Designing a minibinder against ribonuclease VapC

The target, ribonuclease VapC from the TACK group: MSVSVKVILDTSVIIEYINRAGKLHKQASAIFKALNEGRLRAAVPSPVLAETFYVAVRIYSSMGLPDPVERAEKLVNWIDKHPQVDVLRNFDLDLEAGKMKLKYGVSLTDCYVLAASKIHKAKAVFRKREKEMESIEDVLRKELEVIFLEDYF

The starting binder, 64 residues long: MENYTEDEKRFLEIYGKLKDDETKAIYAYIILNIYQSKSNKTEDDKKLIALAKESLEQLPDFGQ

Predicted structure:
């Protein structure tokens, strides 16, 4: 029996991890430290990988780092091959994400994170509340467990 | 009152309000990652680190 997935990672958590200037970088880094040490298992919906790639290109460019596209490719490849991370690619997830979109009206990539959280009975992890998420938080928490890294200081 | 530092009191207050072991573990890891990385740890920092480590060791599926 494999260790079960405990958290679903949003793009914002991965981006905060690579952004050393990020206000919540140490909080995001703690999650990746637990993954690297084999103490935590996560899942990432595949649309989150696509979003992570293009946002990471922008972040690496803003840092003045060479080869930002290549760096972003290495990042998403590293996530895809990480032994403690399941990248989710399946029809049940797609359907549930669509249902989340109808119910909550947040971005489609956020809907994938919420859908994975429901399917796996795992905590959805975001960096901080954005306005869309903030407006539905109370309703959302009646059905799902959600963590915002901004609450951990 | 107890002999905890202010940082330990805050840790215990937050930790005690968390609803499950996974969330408790995540919080304790965050505290460790912040404080263990400091270049110049105060005695209060060392106490908080020890408390977070003890908390992790008492959780199931963590501290192994």
């Amino acid at each position: 029996m494999s260790v079960s997935v405990k958290v679903i990672l949003d793009t914002s958590v991965i981006i905060e991890y690579i952004n050393r200037a990020g206000k919540l970088h140490k909080q995001a880094s703690a999650i990746f430290k637990a993954l690297n040490e084999g103490r935590l298992r996560a899942a990432v919906p595949s649309p989150v990988l696509a979003e992570t790639f293009y946002v990471a290109v922008r972040i690496y460019s803003s840092m003045g780092l060479p080869d930002p596209v290549e760096r972003a490719e290495k990042l998403v490849n590293w996530i895809d091959k990480h032994p403690q991370v399941d990248v989710l690619r399946n029809f049940d997830l797609d359907l549930e994400a669509g249902k989340m979109k109808l119910k909550y009206g947040v971005s489609l990539t956020d809907c994938y994170v919420l859908a994975a959280s429901k399917i796996h009975k795992a905590k959805a992890v975001f960096r901080k509340r954005e306005k869309e998420m903030e407006s539905i938080e109370d309703v959302l928490r009646k059905e799902l467990e959600v963590i915002f890294l901004e609450d951990y200081f | 009152m107890e002999n905890y530092t202010e940082d330990e009191k805050r840790f215990l207050e937050i930790y005690g309000k968390l609803k499950d072991d996974e969330t408790k573990a995540i919080y304790a890891y965050i505290i460790l990652n912040i404080y263990q990385s400091k270049s110049n740890k105060t005695e209060d920092d060392k106490k908080l680190i020890a408390l977070a480590k003890e908390s992790l060791e008492q959780l199931p599926d963590f501290g192994q």

The site included a target helix running through K26, A30, K33 and A34, the following loop with R39, and the terminal aromatics Y152 and F153. The binder faced it mainly with its second helix. Every structure and outcome below was computed by structure prediction, and none was measured. Mutations always refer to the binder.

The first candidate, I30H, replaced an isoleucine in helix 2 that lay against target Q27, A30 and Y152. In this variant, predicted binding was weaker than in the starting design. No reliable pose emerged, but a polar ring probably suited this largely nonpolar contact poorly.

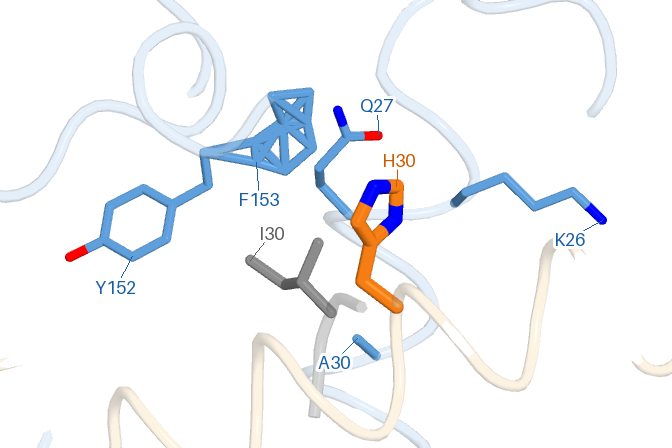
I30H is shown with the old side chain gray, the new one orange, and target residues including Q27, A30 and Y152 blue. Throughout, dashed lines are the polar contacts of just the one model drawn; the discussion ignores those that don't recur across predictions.

Y29F+I31F+Q36I changed three residues of helix 2. Y29 rested on target A34 and R39 and hydrogen-bonded to target E37 and R39, while I31 and Q36 grazed target F153 and K33, respectively. The combination was expected to weaken binding. Its placement was uncertain, though losing the tyrosine hydroxyl may have contributed.

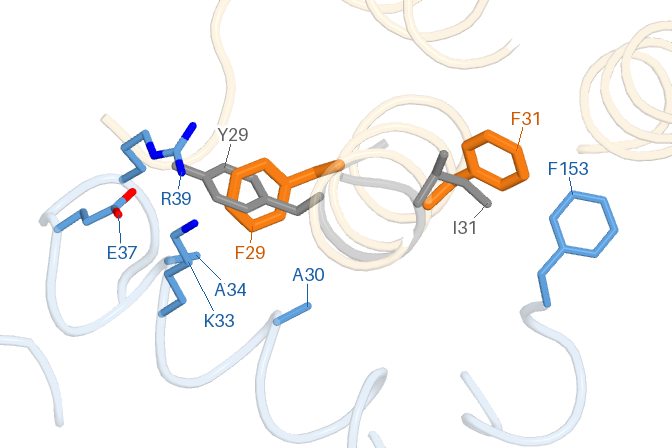
Y29F and I31F are shown near target A34, E37, R39 and F153.

In E22K+T23D+N33D, the old E22 had formed a salt bridge with target K6, and T23 had brushed target K123, I147 and Y152. N33 had touched target A30 and hydrogen-bonded to the backbone of target K26. According to the prediction, the variant bound worse than the current lead. Its contacts were unresolved, but lysine facing lysine was a plausible cost.

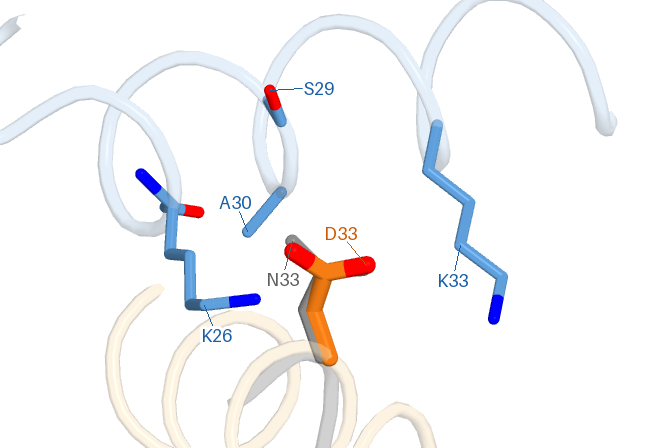
N33D is overlaid on the earlier design's pose, beside target K26, S29, A30 and K33.

I26Y+Y29F+I30V altered I26, which lightly touched target V7 and I147, along with the two residues resting on target A34 and A30. Predicted affinity stood below that of the current lead. Without a dependable structure, the effects of added bulk, a missing hydroxyl and a shortened side chain could not be separated.

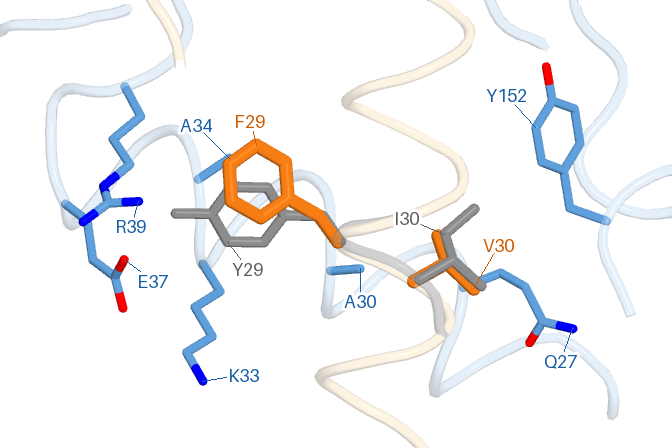
Y29F and I30V are overlaid on the earlier pose, near target A30, A34, R39 and Y152.

Y27H exchanged a helix 2 tyrosine that leaned on target Y152. Modelled binding was weaker than in the current lead. The geometry remained unclear, but the smaller, more polar ring probably made a poorer aromatic partner.

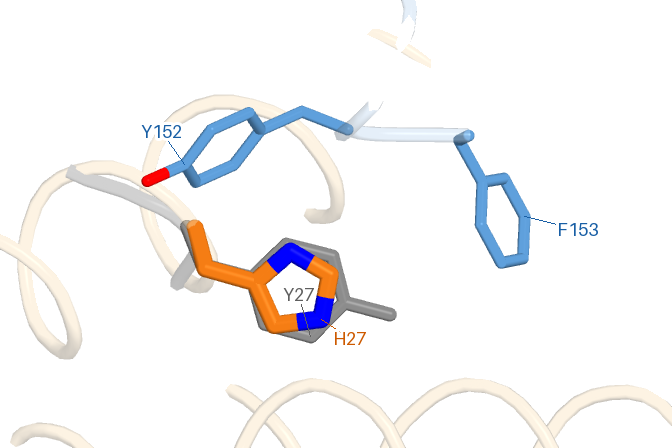
Y27H is shown beside target Y152 and F153.

N33E+Y35F+Q64N changed the asparagine beside target K26 and A30, a tyrosine with no lasting target contact, and the terminal glutamine that grazed target R39. The set was predicted to strengthen binding and became the current lead, with all three mutations carried forward. Binder E33 lay along target K26, S29 and A30 and formed a salt bridge with target K33, while binder F35 met target F153. Either charge pairing or aromatic packing could have helped.

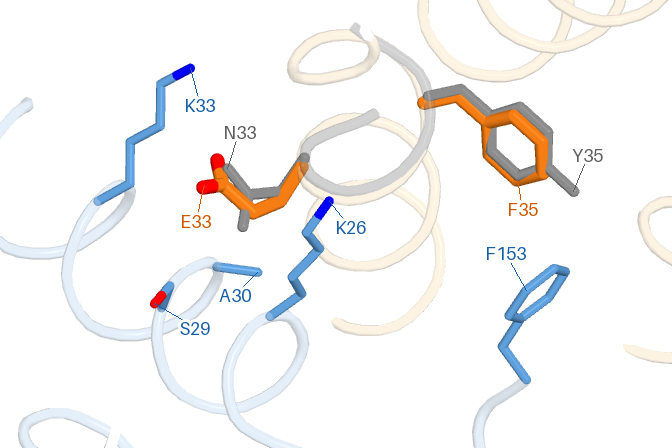
N33E and Y35F are shown with target K26, S29, A30, K33 and F153.

Y27H was then tried on this new background, where Y27 still contacted target Y152. According to the prediction, it bound worse than the current lead. Again the pose was unsettled, but the repeated result suggested a preference for tyrosine over histidine here.

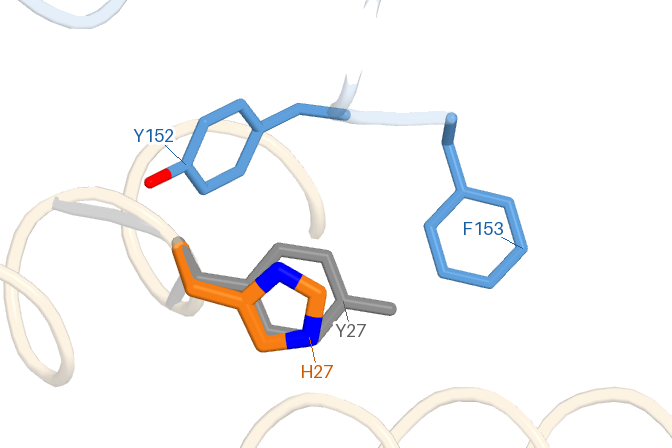
Y27H is shown next to target Y152 and F153.

E33Q removed the charge from the glutamate paired with target K33 while keeping nearly the same shape. Computed affinity fell below that of the current lead. Although no contacts could be assigned, this close comparison implied that negative charge mattered near target K26 and K33.

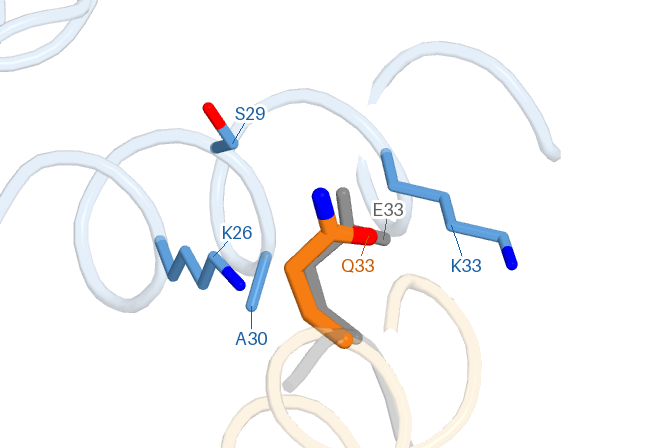
E33Q is shown among target K26, S29, A30 and K33.

Y29D+I30V+E33Y replaced that glutamate together with Y29, which lay on target A34 and R39, and I30, which lay on target Q27, A30 and Y152. Predicted binding was far weaker than in the current lead, and the binder could not be placed reliably. Giving up nonpolar surface and a charge pair at once probably explained the large loss.

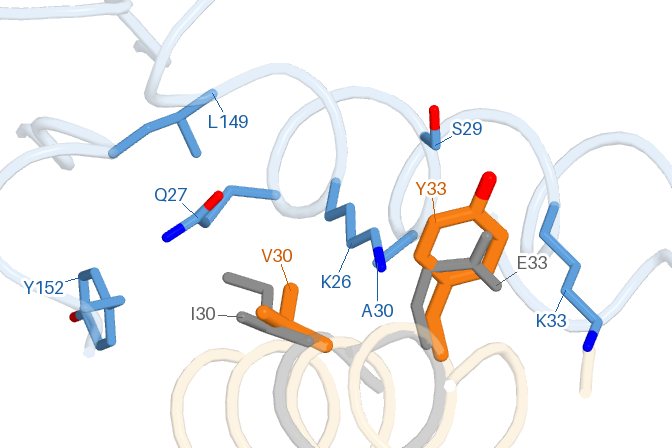
E33Y and I30V are overlaid on the earlier pose, near target K26, A30, K33 and Y152.

I34K put a lysine where a helix 2 isoleucine touched target K26 and F153. It was expected to weaken binding. No trustworthy arrangement was found, but a positive charge seemed ill suited to a spot between a lysine and a phenyl ring.

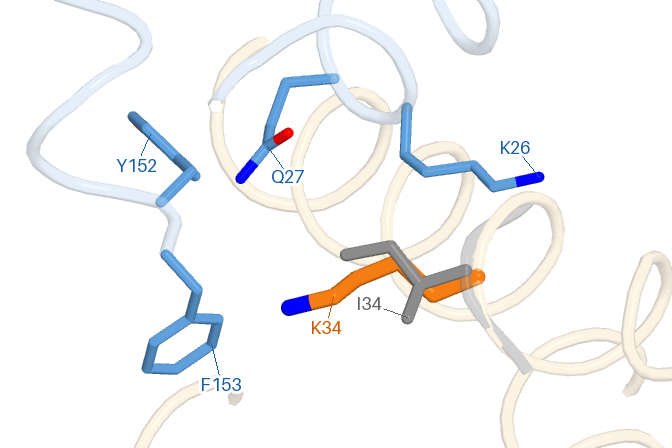
I34K is shown with target K26, Q27, Y152 and F153.

E22F+I26V+I31V replaced the salt-bridge partner of target K6, the isoleucine skimming target V7 and I147, and another now resting on target F153. According to the prediction, this candidate bound worse than the current lead. Its interface was undefined, so either the lost charge or the trimmed side chains could have been responsible.

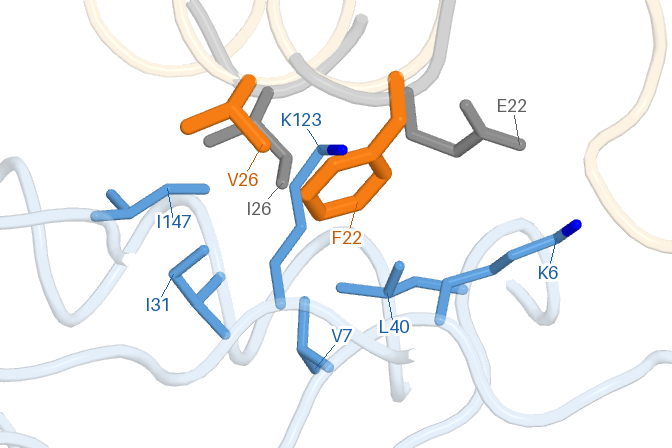
E22F and I26V are shown near target K6, V7, K123 and I147.

Y29R+I30G+I31L changed consecutive residues that together covered target Q27, A30, A34, R39, Y152 and F153. Predicted affinity stood far below that of the current lead, with no clear binding mode. Glycine removes packing surface and tends to destabilize helices, and the arginine may have been repelled by target R39.

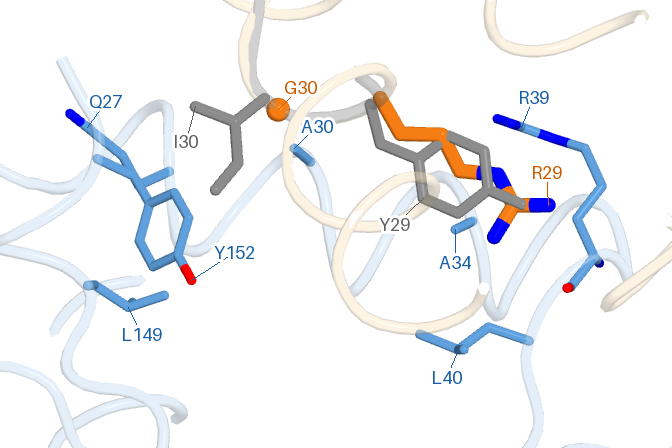
I30G and Y29R are overlaid on the earlier pose, near target A30, A34, R39 and Y152.

E33K reversed the charge of the residue lying between target K26 and K33. Modelled binding was far weaker than in the current lead. The pose was doubtful, but the order of glutamate, then glutamine, then lysine fitted attraction turning into repulsion.

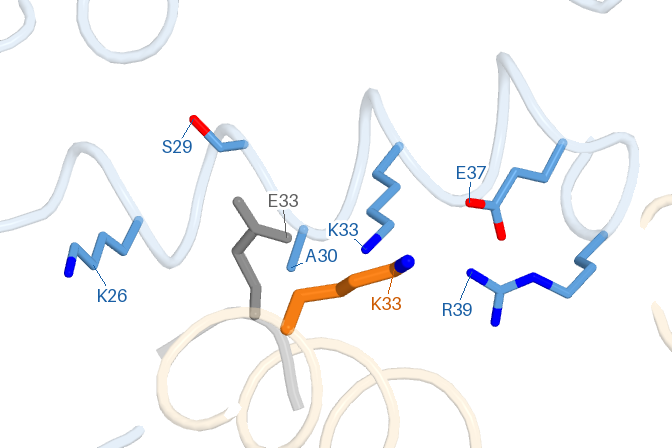
E33K is overlaid on the earlier pose, beside target K26, S29, A30 and K33.

Y29D alone replaced the ring resting on target A34 and R39. It was predicted to weaken binding greatly. The new contacts were unknown, but a short acid apparently could not stand in for a broad aromatic surface, even with an arginine nearby.

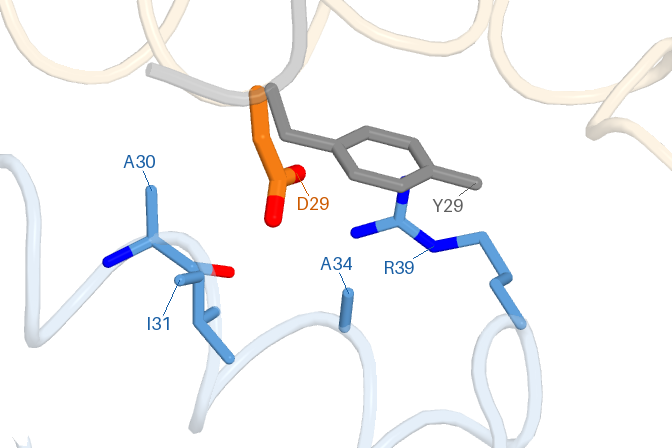
Y29D is overlaid on the earlier pose, near target A30, I31, A34 and R39.

E13A+T23D+F35Y changed a helix 1 glutamate without a steady partner, the threonine close to target K123, I147 and Y152, and the phenylalanine on target F153. According to the prediction, the variant bound worse than the current lead. No firm structure explained this. T23D had now appeared in two losing candidates, though never alone.

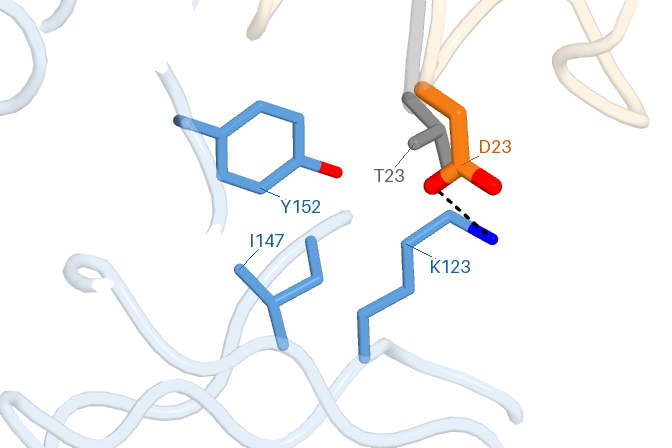
T23D is shown beside target K123, I147 and Y152.

L18M+I34Y+F62I altered the isoleucine on target K26 and F153, plus loop residues L18 and F62, which grazed target Y152 and R39, respectively. Computed affinity stood far below that of the current lead. Crowding by the tyrosine was possible, but with several mutations and an unreliable pose the cause stayed open.

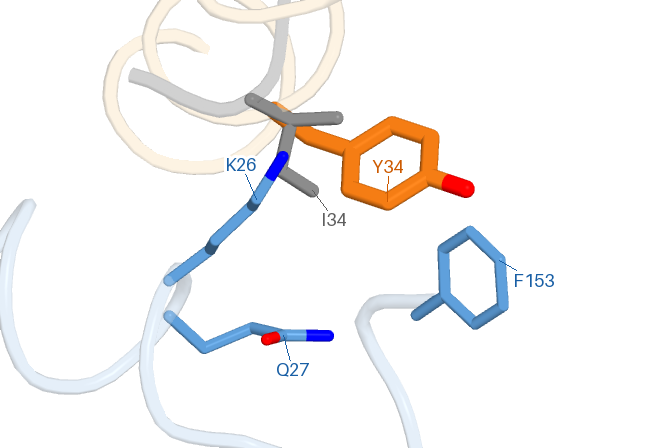
I34Y is shown with target K26, Q27 and F153.

A25L enlarged a helix 2 alanine that had no consistent target contact. Predicted binding was far stronger than in the current lead, and the mutation was kept. Binder L25 reached target R39, probably filling space along the arginine's hydrocarbon stem. Elsewhere, binder E22 gained a salt bridge with target K123, and binder Y29 spread onto target A30 and K33. Binder E33 lost its bridge to target K33, and binder F35 left target F153, so the benefit may have involved a resettling of the whole interface.

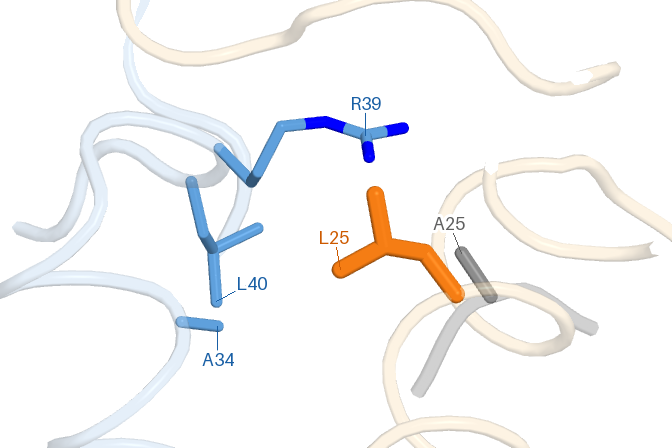
A25L is shown near target A34, R39 and L40.

R10K+Y27H+Q36E changed the tyrosine on target Y152 and two residues that had no stable contacts in the new lead. The combination was expected to weaken binding. Binder H27 still touched target Y152, E36 formed a salt bridge with target K33, and K10 remained unpartnered. Binder N64 also gained a hydrogen bond to the backbone of target P83. These gains did not explain the loss, for which Y27H was the likeliest cause, having twice lost alone.

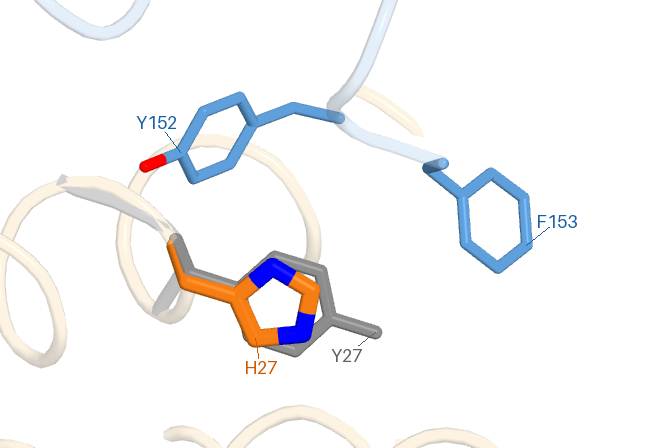
Y27H is shown with target Y152 and F153.

The best design carried A25L+N33E+Y35F+Q64N and was predicted to bind far better than the start, with a confidently modelled interface. Its sequence was: MENYTEDEKRFLEIYGKLKDDETKLIYAYIILEIFQSKSNKTEDDKKLIALAKESLEQLPDFGN

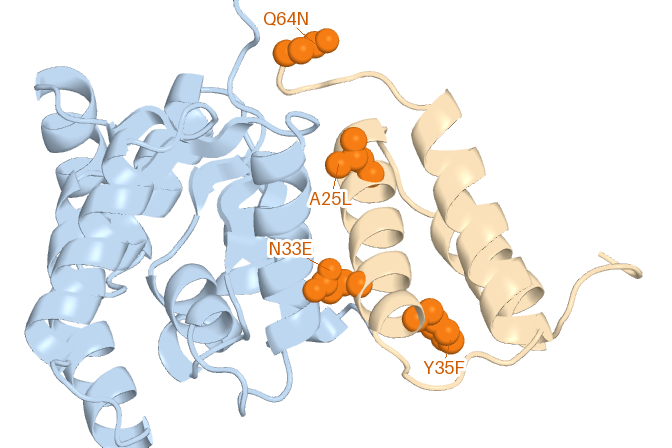
The final complex is shown with the target pale blue, the binder pale orange and the side chains that differ from the start as orange spheres.

Overall, the predictions favored a nonpolar face on binder helix 2 with acids at its edges. That face had leucine at 25 against target R39, tyrosine at 27 on target Y152, and tyrosine at 29 across the target helix, hydrogen-bonded to target E37. Isoleucines at 30, 31 and 34 together covered target K26, A30, Y152 and F153. Position 33 did best with glutamate near the target lysines, even though its salt bridge did not persist. Binder D20 and E22 paired with target K123, and the binder's tail gathered around target R39, though neither feature was tested alone. The separate value of binder F35 and N64 also remained unknown.

The predictions argued against histidine at binder positions 27 and 30, aspartate at 29, glutamine at 33, and lysine at 33 or 34. They favored keeping the existing packing and extending it with a nonpolar side chain where the target left room.